The target was a zinc-binding CMP/dCMP deaminase, or one domain of it, with the sequence: METDTGFKAALEEAQKGSDEGGVPIGAALVAADGKVLGRGHNMRIQKSSATLHAEISALENAGRLSAASYRGATMYTTLSPCDMCTGACIMYKIKRVVIGMILPAFSLLPC

The starting binder was a nanobody of 113 residues: QVQLQESGGGLVQPGGSLRLSCAASGTTLFTYGTGWYRQAPGKERELVASIWIYDIALYAESVEGRFTISRDNVKNTLYLQMNSLKPEDTAMYYCRDILRNSWGQGTQVTVSS

Modelled complex:
């Protein structure tokens, strides 16, 4: 219930990415108080970028916030993050990641 | 390979209701994201509703409150219940498996006075 807003934002981004002709993966960064700090979707196709995954897009769209803003934040993502995106969360000290779906490895490479 | 087939379209008066169905064949219907799109003559295809993991539904503003998307995983079927239909809802309606980017052939809905 309390995750509906953040996870729904991630799903809306996945839908938007898909409708743009891209990879259908979305993410949202939500502050401890429930405010959406940033949201985004995979931009591999739209921007010809191998590194603008959904989580990275959400972090970039949040802008450069104070360290305190990230304390207690949650990253919502529609599919499990790859190693790069996990590393980004670690660098921002985002300790909670909520994942919608984990795909089998042999069919996985949305990144 | 997923094949999708829509049914349930037809002619209906304003204020009426229709229920569209989309049967999936091949593998099991994906739980990630599936949805209904529509295309009116001379317009681009637009999202109407999608249903995602944990049955979370997303709706276009123009249909929210009037349309309900649902699915039956046992029957491998996606539904769109359309109530309070308006002439503006007239379009060819398509179902889509979002992850595979697979489309059905469409079913016509005509709302006419």
């Amino acid at each position: 219930m309390e995750t509906d807003t953040g996870f729904k934002a991630a799903l809306e981004e996945a839908q938007k990415g898909s409708d743009e002709g891209g990879v259908p993966i979305g993410a949202a960064l939500v502050a401890a108080d429930g405010k959406v700090l940033g949201r985004g979707h995979n931009m591999r196709i739209q921007k010809s970028s191998a590194t603008l995954h959904a989580e990275i897009s959400a972090l970039e769209n949040a802008g450069r916030l104070s360290a305190a803003s990230y304390r207690g934040a949650t990253m919502y993502t529609t599919l499990s993050p790859c190693d790069m995106c996990t590393g980004a969360c670690i660098m921002y000290k985002i300790k909670r990641v909520v994942i919608g779906m984990i795909l089998p490895a042999f069919s996985l490479l949305p990144c | 390979q997923v094949q999708l087939q829509e049914s349930g379209g037809g002619l209906v008066q304003p204020g009426g209701s229709l229920r569209l169905s989309c049967a999936a064949s091949g593998t099991t219907l994906f739980t990630y994201g599936t949805g209904w799109y529509r295309q009116a003559p001379g317009k681009e295809r637009e999202l109407v509703a999608s249903i995602w993991i944990y049955d979370i539904a997303l709706y276009a503003e123009s249909v929210e409150g009037r349309f309900t998307i649902s699915r039956d995983n046992v029957k491998n079927t996606l539904y769109l219940q359309m109530n309070s239909l308006k002439p503006e809802d007239t379009a060819m309606y398509y179902c889509r498996d979002i992850l595979r980017n697979s489309w059905g052939q469409g079913t016509q809905v005509t709302v006419s006075s």

Both chains are numbered sequentially, not by an antibody scheme. All structures and binding outcomes were estimated by computation, and none was measured.

The site combined a target helix, running from F7 to D19, with neighbouring loops. Binder CDR2 covered the helix's hydrophobic F7, L11 and A14, while binder Y37, S50, W52 and R96 made hydrogen bonds among target Q15, S18 and D19. Binder Y32, in CDR1, nestled against target loop residues P24, T78, L79 and M101. Each variant was made from, and compared with, the best design so far, called the parent sequence.

## Variant 1: I98L

For the I98L variant, binding was expected to be on par with the parent sequence's. In CDR3, isoleucine had rested against target P24, whereas leucine leaned toward target S18. The two isomers apparently traded one modest contact for another, and I98 was retained.

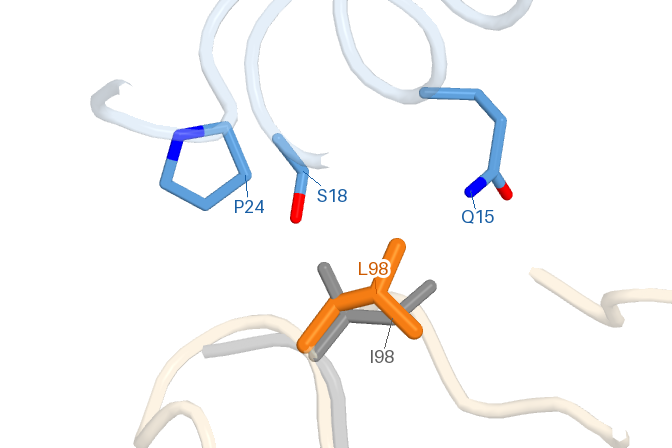
I98L near target Q15, S18 and P24, with the old side chain gray, the new one orange and target residues blue. The close-ups each come from a single predicted structure, whose polar contacts are dashed; only those that persist from model to model count as bonds in the text.

## Variant 2: S50R/R96G

The predicted verdict on S50R/R96G was an impaired binder. S50 in CDR2 had hydrogen-bonded to target Q15, and R96 in CDR3 had bonded to target S18 and formed a salt bridge with D19. The variant adopted a different pose, with R50 pairing with target E2 and G96 making no lasting contact. The new salt bridge seemingly did not compensate for the lost polar anchors. Neither change was kept.

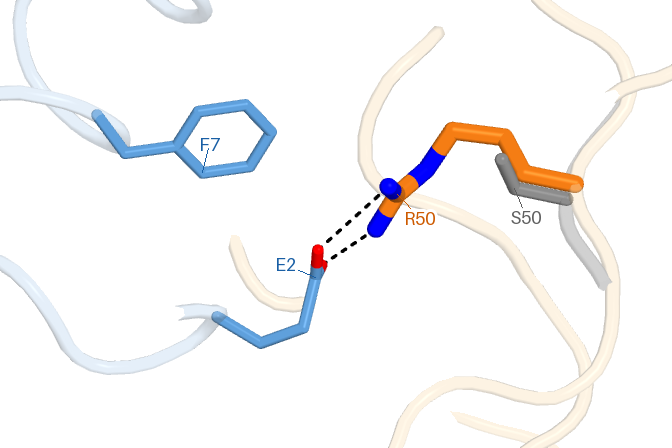
S50R near target E2 and F7, with the old binder laid onto the new pose.

## Variant 3: W52S/L99M

Set against the parent sequence, W52S/L99M was predicted to bind far worse. Binder W52 had covered target L11, A14 and Q15 and hydrogen-bonded to Q15, while binder L99 only grazed target P24. The variant could not be placed reliably on the target. Losing the broad indole ring was the likelier cause, although the changes were not separated. Both were discarded.

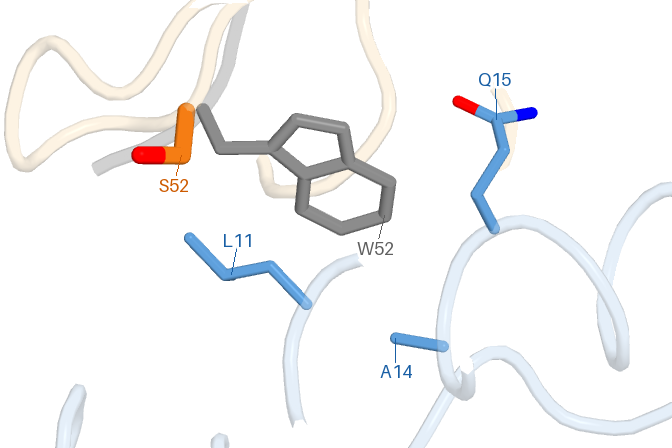
W52S beside target L11, A14 and Q15, laid onto the parent's pose.

## Variant 4: A57P

For A57P, we would expect stronger binding than the parent sequence's. Alanine and proline alike only brushed target K8, so the contacts did not explain the gain. Proline restricts the backbone and may have steadied CDR2 between the contacting residues I56 and L58. This variant became the parent sequence.

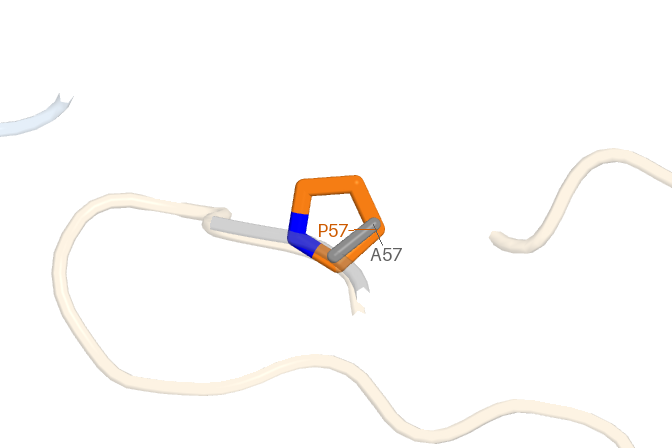
A57P, with no target residue close enough to be drawn.

## Variant 5: I56N

I56N was predicted to be a severely impaired binder. I56 in CDR2 had lain against target F7 and L11, and with asparagine no dependable pose emerged. A polar amide would give up water on burial without finding partners on these hydrocarbon side chains, which probably explained the loss. I56 stayed.

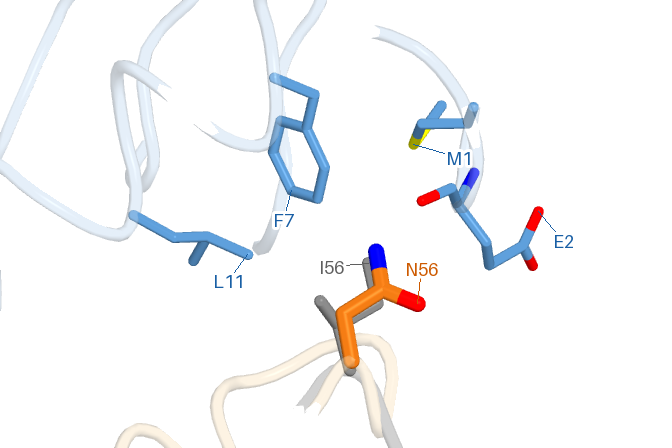
I56N near target F7 and L11, laid onto the parent's pose.

## Variant 6: R96K

The computed binding of R96K was judged far worse than the parent sequence's. Arginine had hydrogen-bonded to target S18, but lysine held no consistent contact, and the pose shifted. Lysine preserves the charge with less reach and fewer hydrogen-bond donors, which may have mattered in this background. The change was not kept.

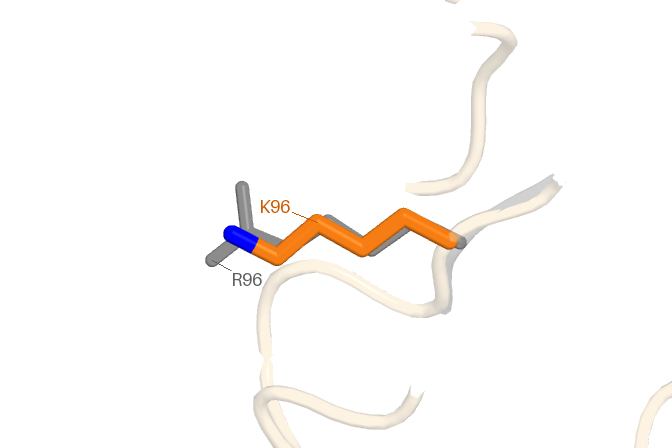
R96K, with the old binder laid onto the new pose and no target residue close enough to be drawn.

## Variant 7: I53V/I56Y/R96H

Binding of I53V/I56Y/R96H was expected to be weaker than the parent sequence's. The smaller V53 kept target F7, G100 and M101 but no longer reached L11. Y56 met target K8 and L11 in place of F7 and L11, and H96 merely skimmed target S18 without arginine's hydrogen bond. Binder L58 gained contact with target L11, while W52 lost its bond to Q15. Several small losses may have added up, and the parent sequence stood.

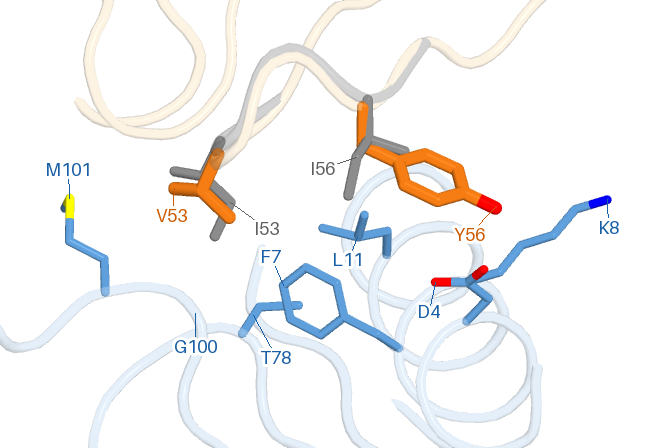
I53V and I56Y among target F7, K8, L11, G100 and M101.

## Variant 8: L99Y

The prediction for L99Y was a greatly impaired binder. In this parent, L99 in CDR3 lay against target L109. Tyrosine did the same, gaining no new partner for its ring or hydroxyl, and binder W52 lost its hydrogen bond to target Q15. These differences hardly accounted for so large a drop. The change was set aside.

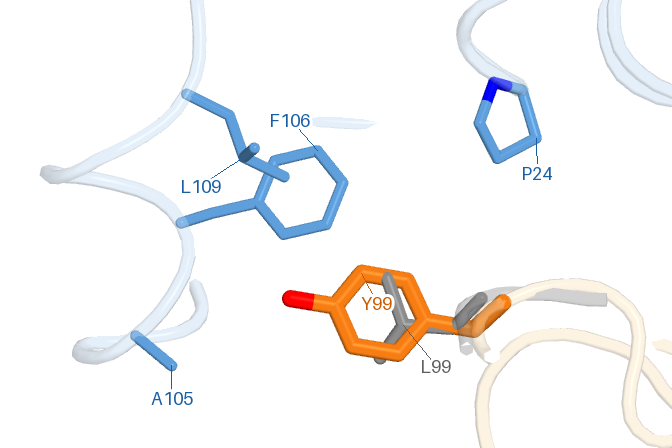
L99Y near target P24, F106 and L109.

## Variant 9: W52L/L58Y

Compared with the parent sequence, W52L/L58Y was predicted to bind far worse. Binder W52 had spanned target L11, A14 and Q15, and L58 had lain along target K8, E12 and Q15. No convincing complex was found for the variant. Shrinking one side chain while enlarging another may have spoiled the fit of CDR2 to the helix, although both remained largely hydrophobic. Neither was kept.

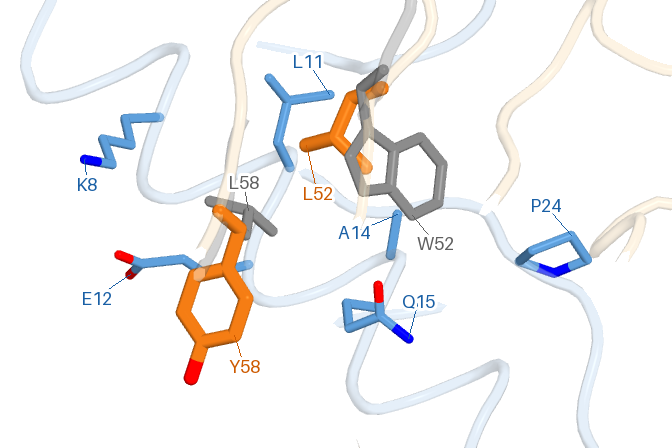
W52L and L58Y along target K8, L11, E12, A14 and Q15, laid onto the parent's pose.

## Variant 10: P57T/I98L/L99I

For P57T/I98L/L99I, we would expect much weaker binding than the parent sequence's. Binder P57 had been at the fringe of target K8, I98 against P24 and L99 against L109. The variant's placement was uncertain. Since I98L alone had been neutral in the starting design, suspicion fell on the loss of proline or the β-branching at position 99. All were dropped.

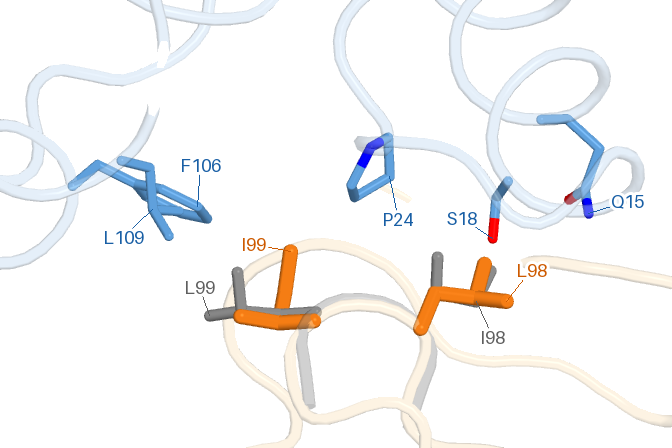
I98L and L99I near target S18, P24 and L109, laid onto the parent's pose.

## Variant 11: F30H/I53M/R96K

The predicted verdict on F30H/I53M/R96K was an improved binder. In CDR1, F30 had made no persistent contact, whereas H30 settled against target M101. M53 kept target F7 and G100 but relinquished L11 and M101, and binder L58 picked up L11. K96 preserved the hydrogen bond to target S18, although W52 lost its bond to Q15.

R96K alone had been strongly unfavourable, so its effect evidently depended on the accompanying changes. The new H30 contact may have helped, but no change could be credited individually. This variant became the parent sequence.

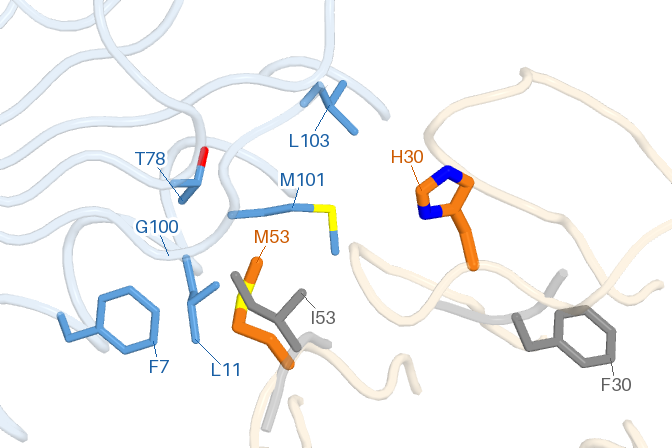
I53M and F30H near target F7, G100, M101 and L103.

## Variant 12: Y32M/W52D

The modelled binding of Y32M/W52D was judged far worse than the parent sequence's. Binder Y32 had fitted against target P24, T78, L79 and M101, hydrogen-bonding to T78 and the P24 backbone. Methionine could not supply that hydroxyl, and aspartate brought a charge to where W52 had covered target L11, A14 and Q15. Either could explain why no reliable pose remained, and both were discarded.

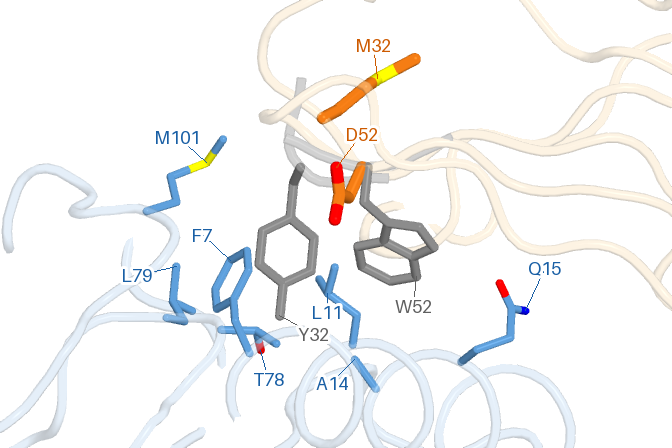
Y32M and W52D near target L11, A14, Q15, T78, L79 and M101, laid onto the parent's pose.

## Variant 13: Y32S/L58F/L99P

Y32S/L58F/L99P was expected to bind much more weakly than the parent sequence. Serine kept a hydroxyl but was probably too short to reach Y32's partners, target P24 and T78. Phenylalanine added bulk where binder L58 had met target K8, L11, E12 and Q15, and proline constrained CDR3 where L99 had touched target L103 and L109. The variant had no well-defined pose, and none of its changes was retained.

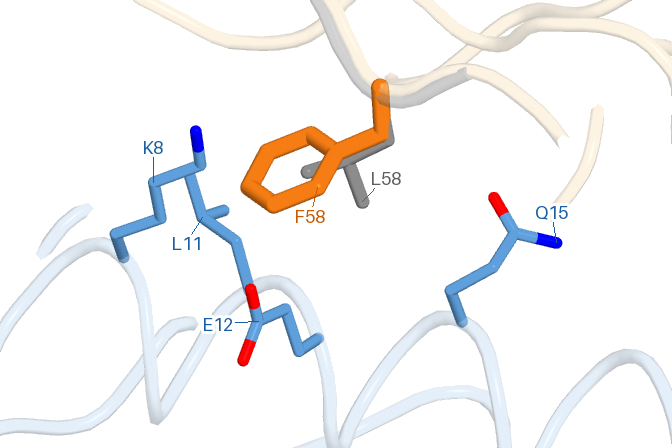
L58F beside target K8, L11, E12 and Q15, laid onto the parent's pose.

## Variant 14: L99Y/R100Y

L99Y/R100Y was predicted to be an improved binder. Binder Y99 kept leucine's contacts with target L103 and L109, added L108 and hydrogen-bonded to the L108 backbone. Binder R100 had lacked a regular partner, whereas Y100 also lay against target L108. Elsewhere, binder Y32 reached target L109, and Y54 gained a hydrogen bond to the backbone of target G100.

Aromatic rings plausibly suited this leucine-rich loop. Yet L99Y alone had fared badly in an earlier parent, so the gain belonged to the pair in this background. Both changes were carried forward.

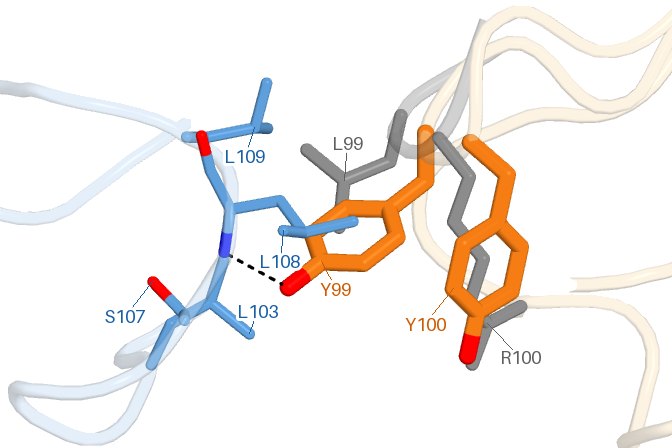
L99Y and R100Y against target L103, S107, L108 and L109.

## Variant 15: Y54P/P57T/L58M

Against the parent sequence, Y54P/P57T/L58M was computed to bind far worse, and it could not be positioned with confidence. Proline removed the Y54 ring from target F7 and could donate no hydrogen bond to the backbone of target G100. Threonine replaced the rigid P57 near target K8, and flexible methionine replaced L58 along the helix. Moving the proline may also have reshaped CDR2. The changes were rejected.

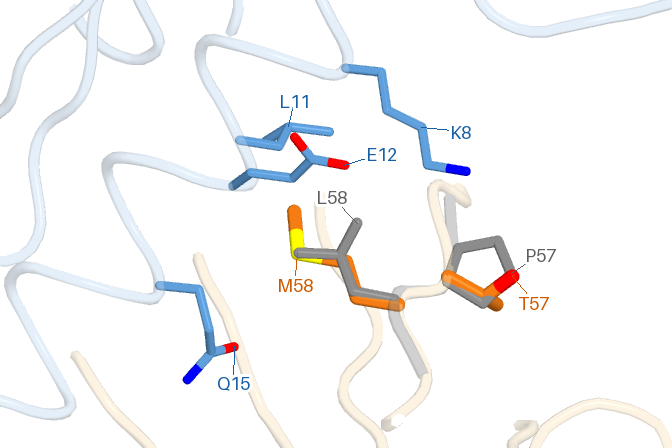
L58M and P57T near target K8, L11, E12 and Q15, laid onto the parent's pose.

## Variant 16: I56L/P57G/L58F

For I56L/P57G/L58F, we would expect far weaker binding than the parent sequence's. Binder I56 had contacted target T3, F7 and L11, P57 had bordered K8, and L58 had covered K8, L11, E12 and Q15. No credible pose survived. Positions 56 and 58 stayed hydrophobic, suggesting that side-chain shape or the flexibility introduced by glycine was responsible. The parent sequence stood.

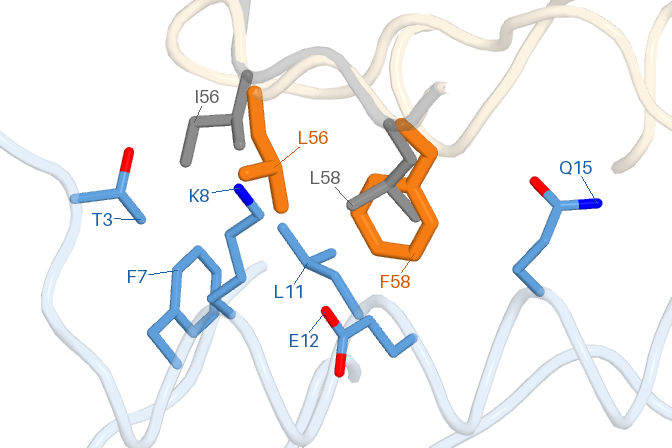
L58F and I56L along target T3, F7, K8, L11, E12 and Q15, laid onto the parent's pose.

## The final design

The best design was variant 14, which differed from the start by F30H/I53M/A57P/R96K/L99Y/R100Y: QVQLQESGGGLVQPGGSLRLSCAASGTTLHTYGTGWYRQAPGKERELVASIWMYDIPLYAESVEGRFTISRDNVKNTLYLQMNSLKPEDTAMYYCKDIYYNSWGQGTQVTVSS

It was predicted to bind far better than the starting nanobody, with a confidently modelled interface.

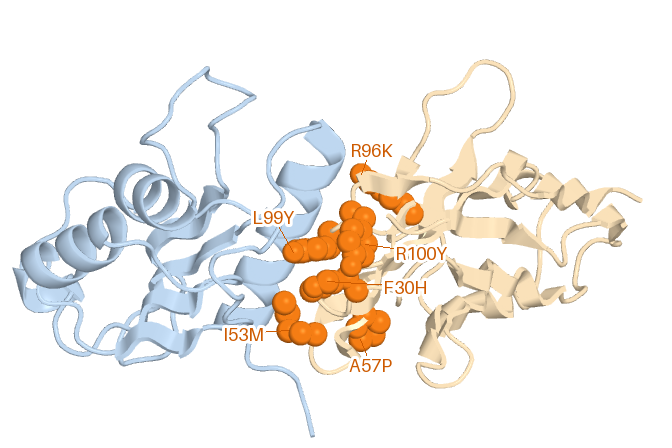
The final complex, with the target pale blue, the binder pale orange and side chains that differ from the start as orange spheres.

## What the target wants

The predictions favoured a closely fitted hydrophobic CDR2 over the target helix: binder W52 across L11, A14 and Q15, M53 and Y54 at F7, I56 at F7 and L11, and L58 alongside. Proline was preferred at binder position 57, perhaps for its rigidity. At the target's polar Q15, S18 and D19, they favoured hydrogen-bonding partners, supplied by binder Y37, S50 and a long basic residue at 96.

Against the target loops, the favoured side chains were tyrosines offering both a ring and a hydroxyl: binder Y32 at P24 and T78, and Y99 together with Y100 at the L103, L108 and L109 patch.

The predictions argued most directly against a polar amide at binder position 56. Every variant that replaced Y32, W52, P57 or L58 also lost its pose, though always with other changes present. Finally, they favoured R96K and L99Y only in combination with other changes, and strongly disfavoured each when made alone.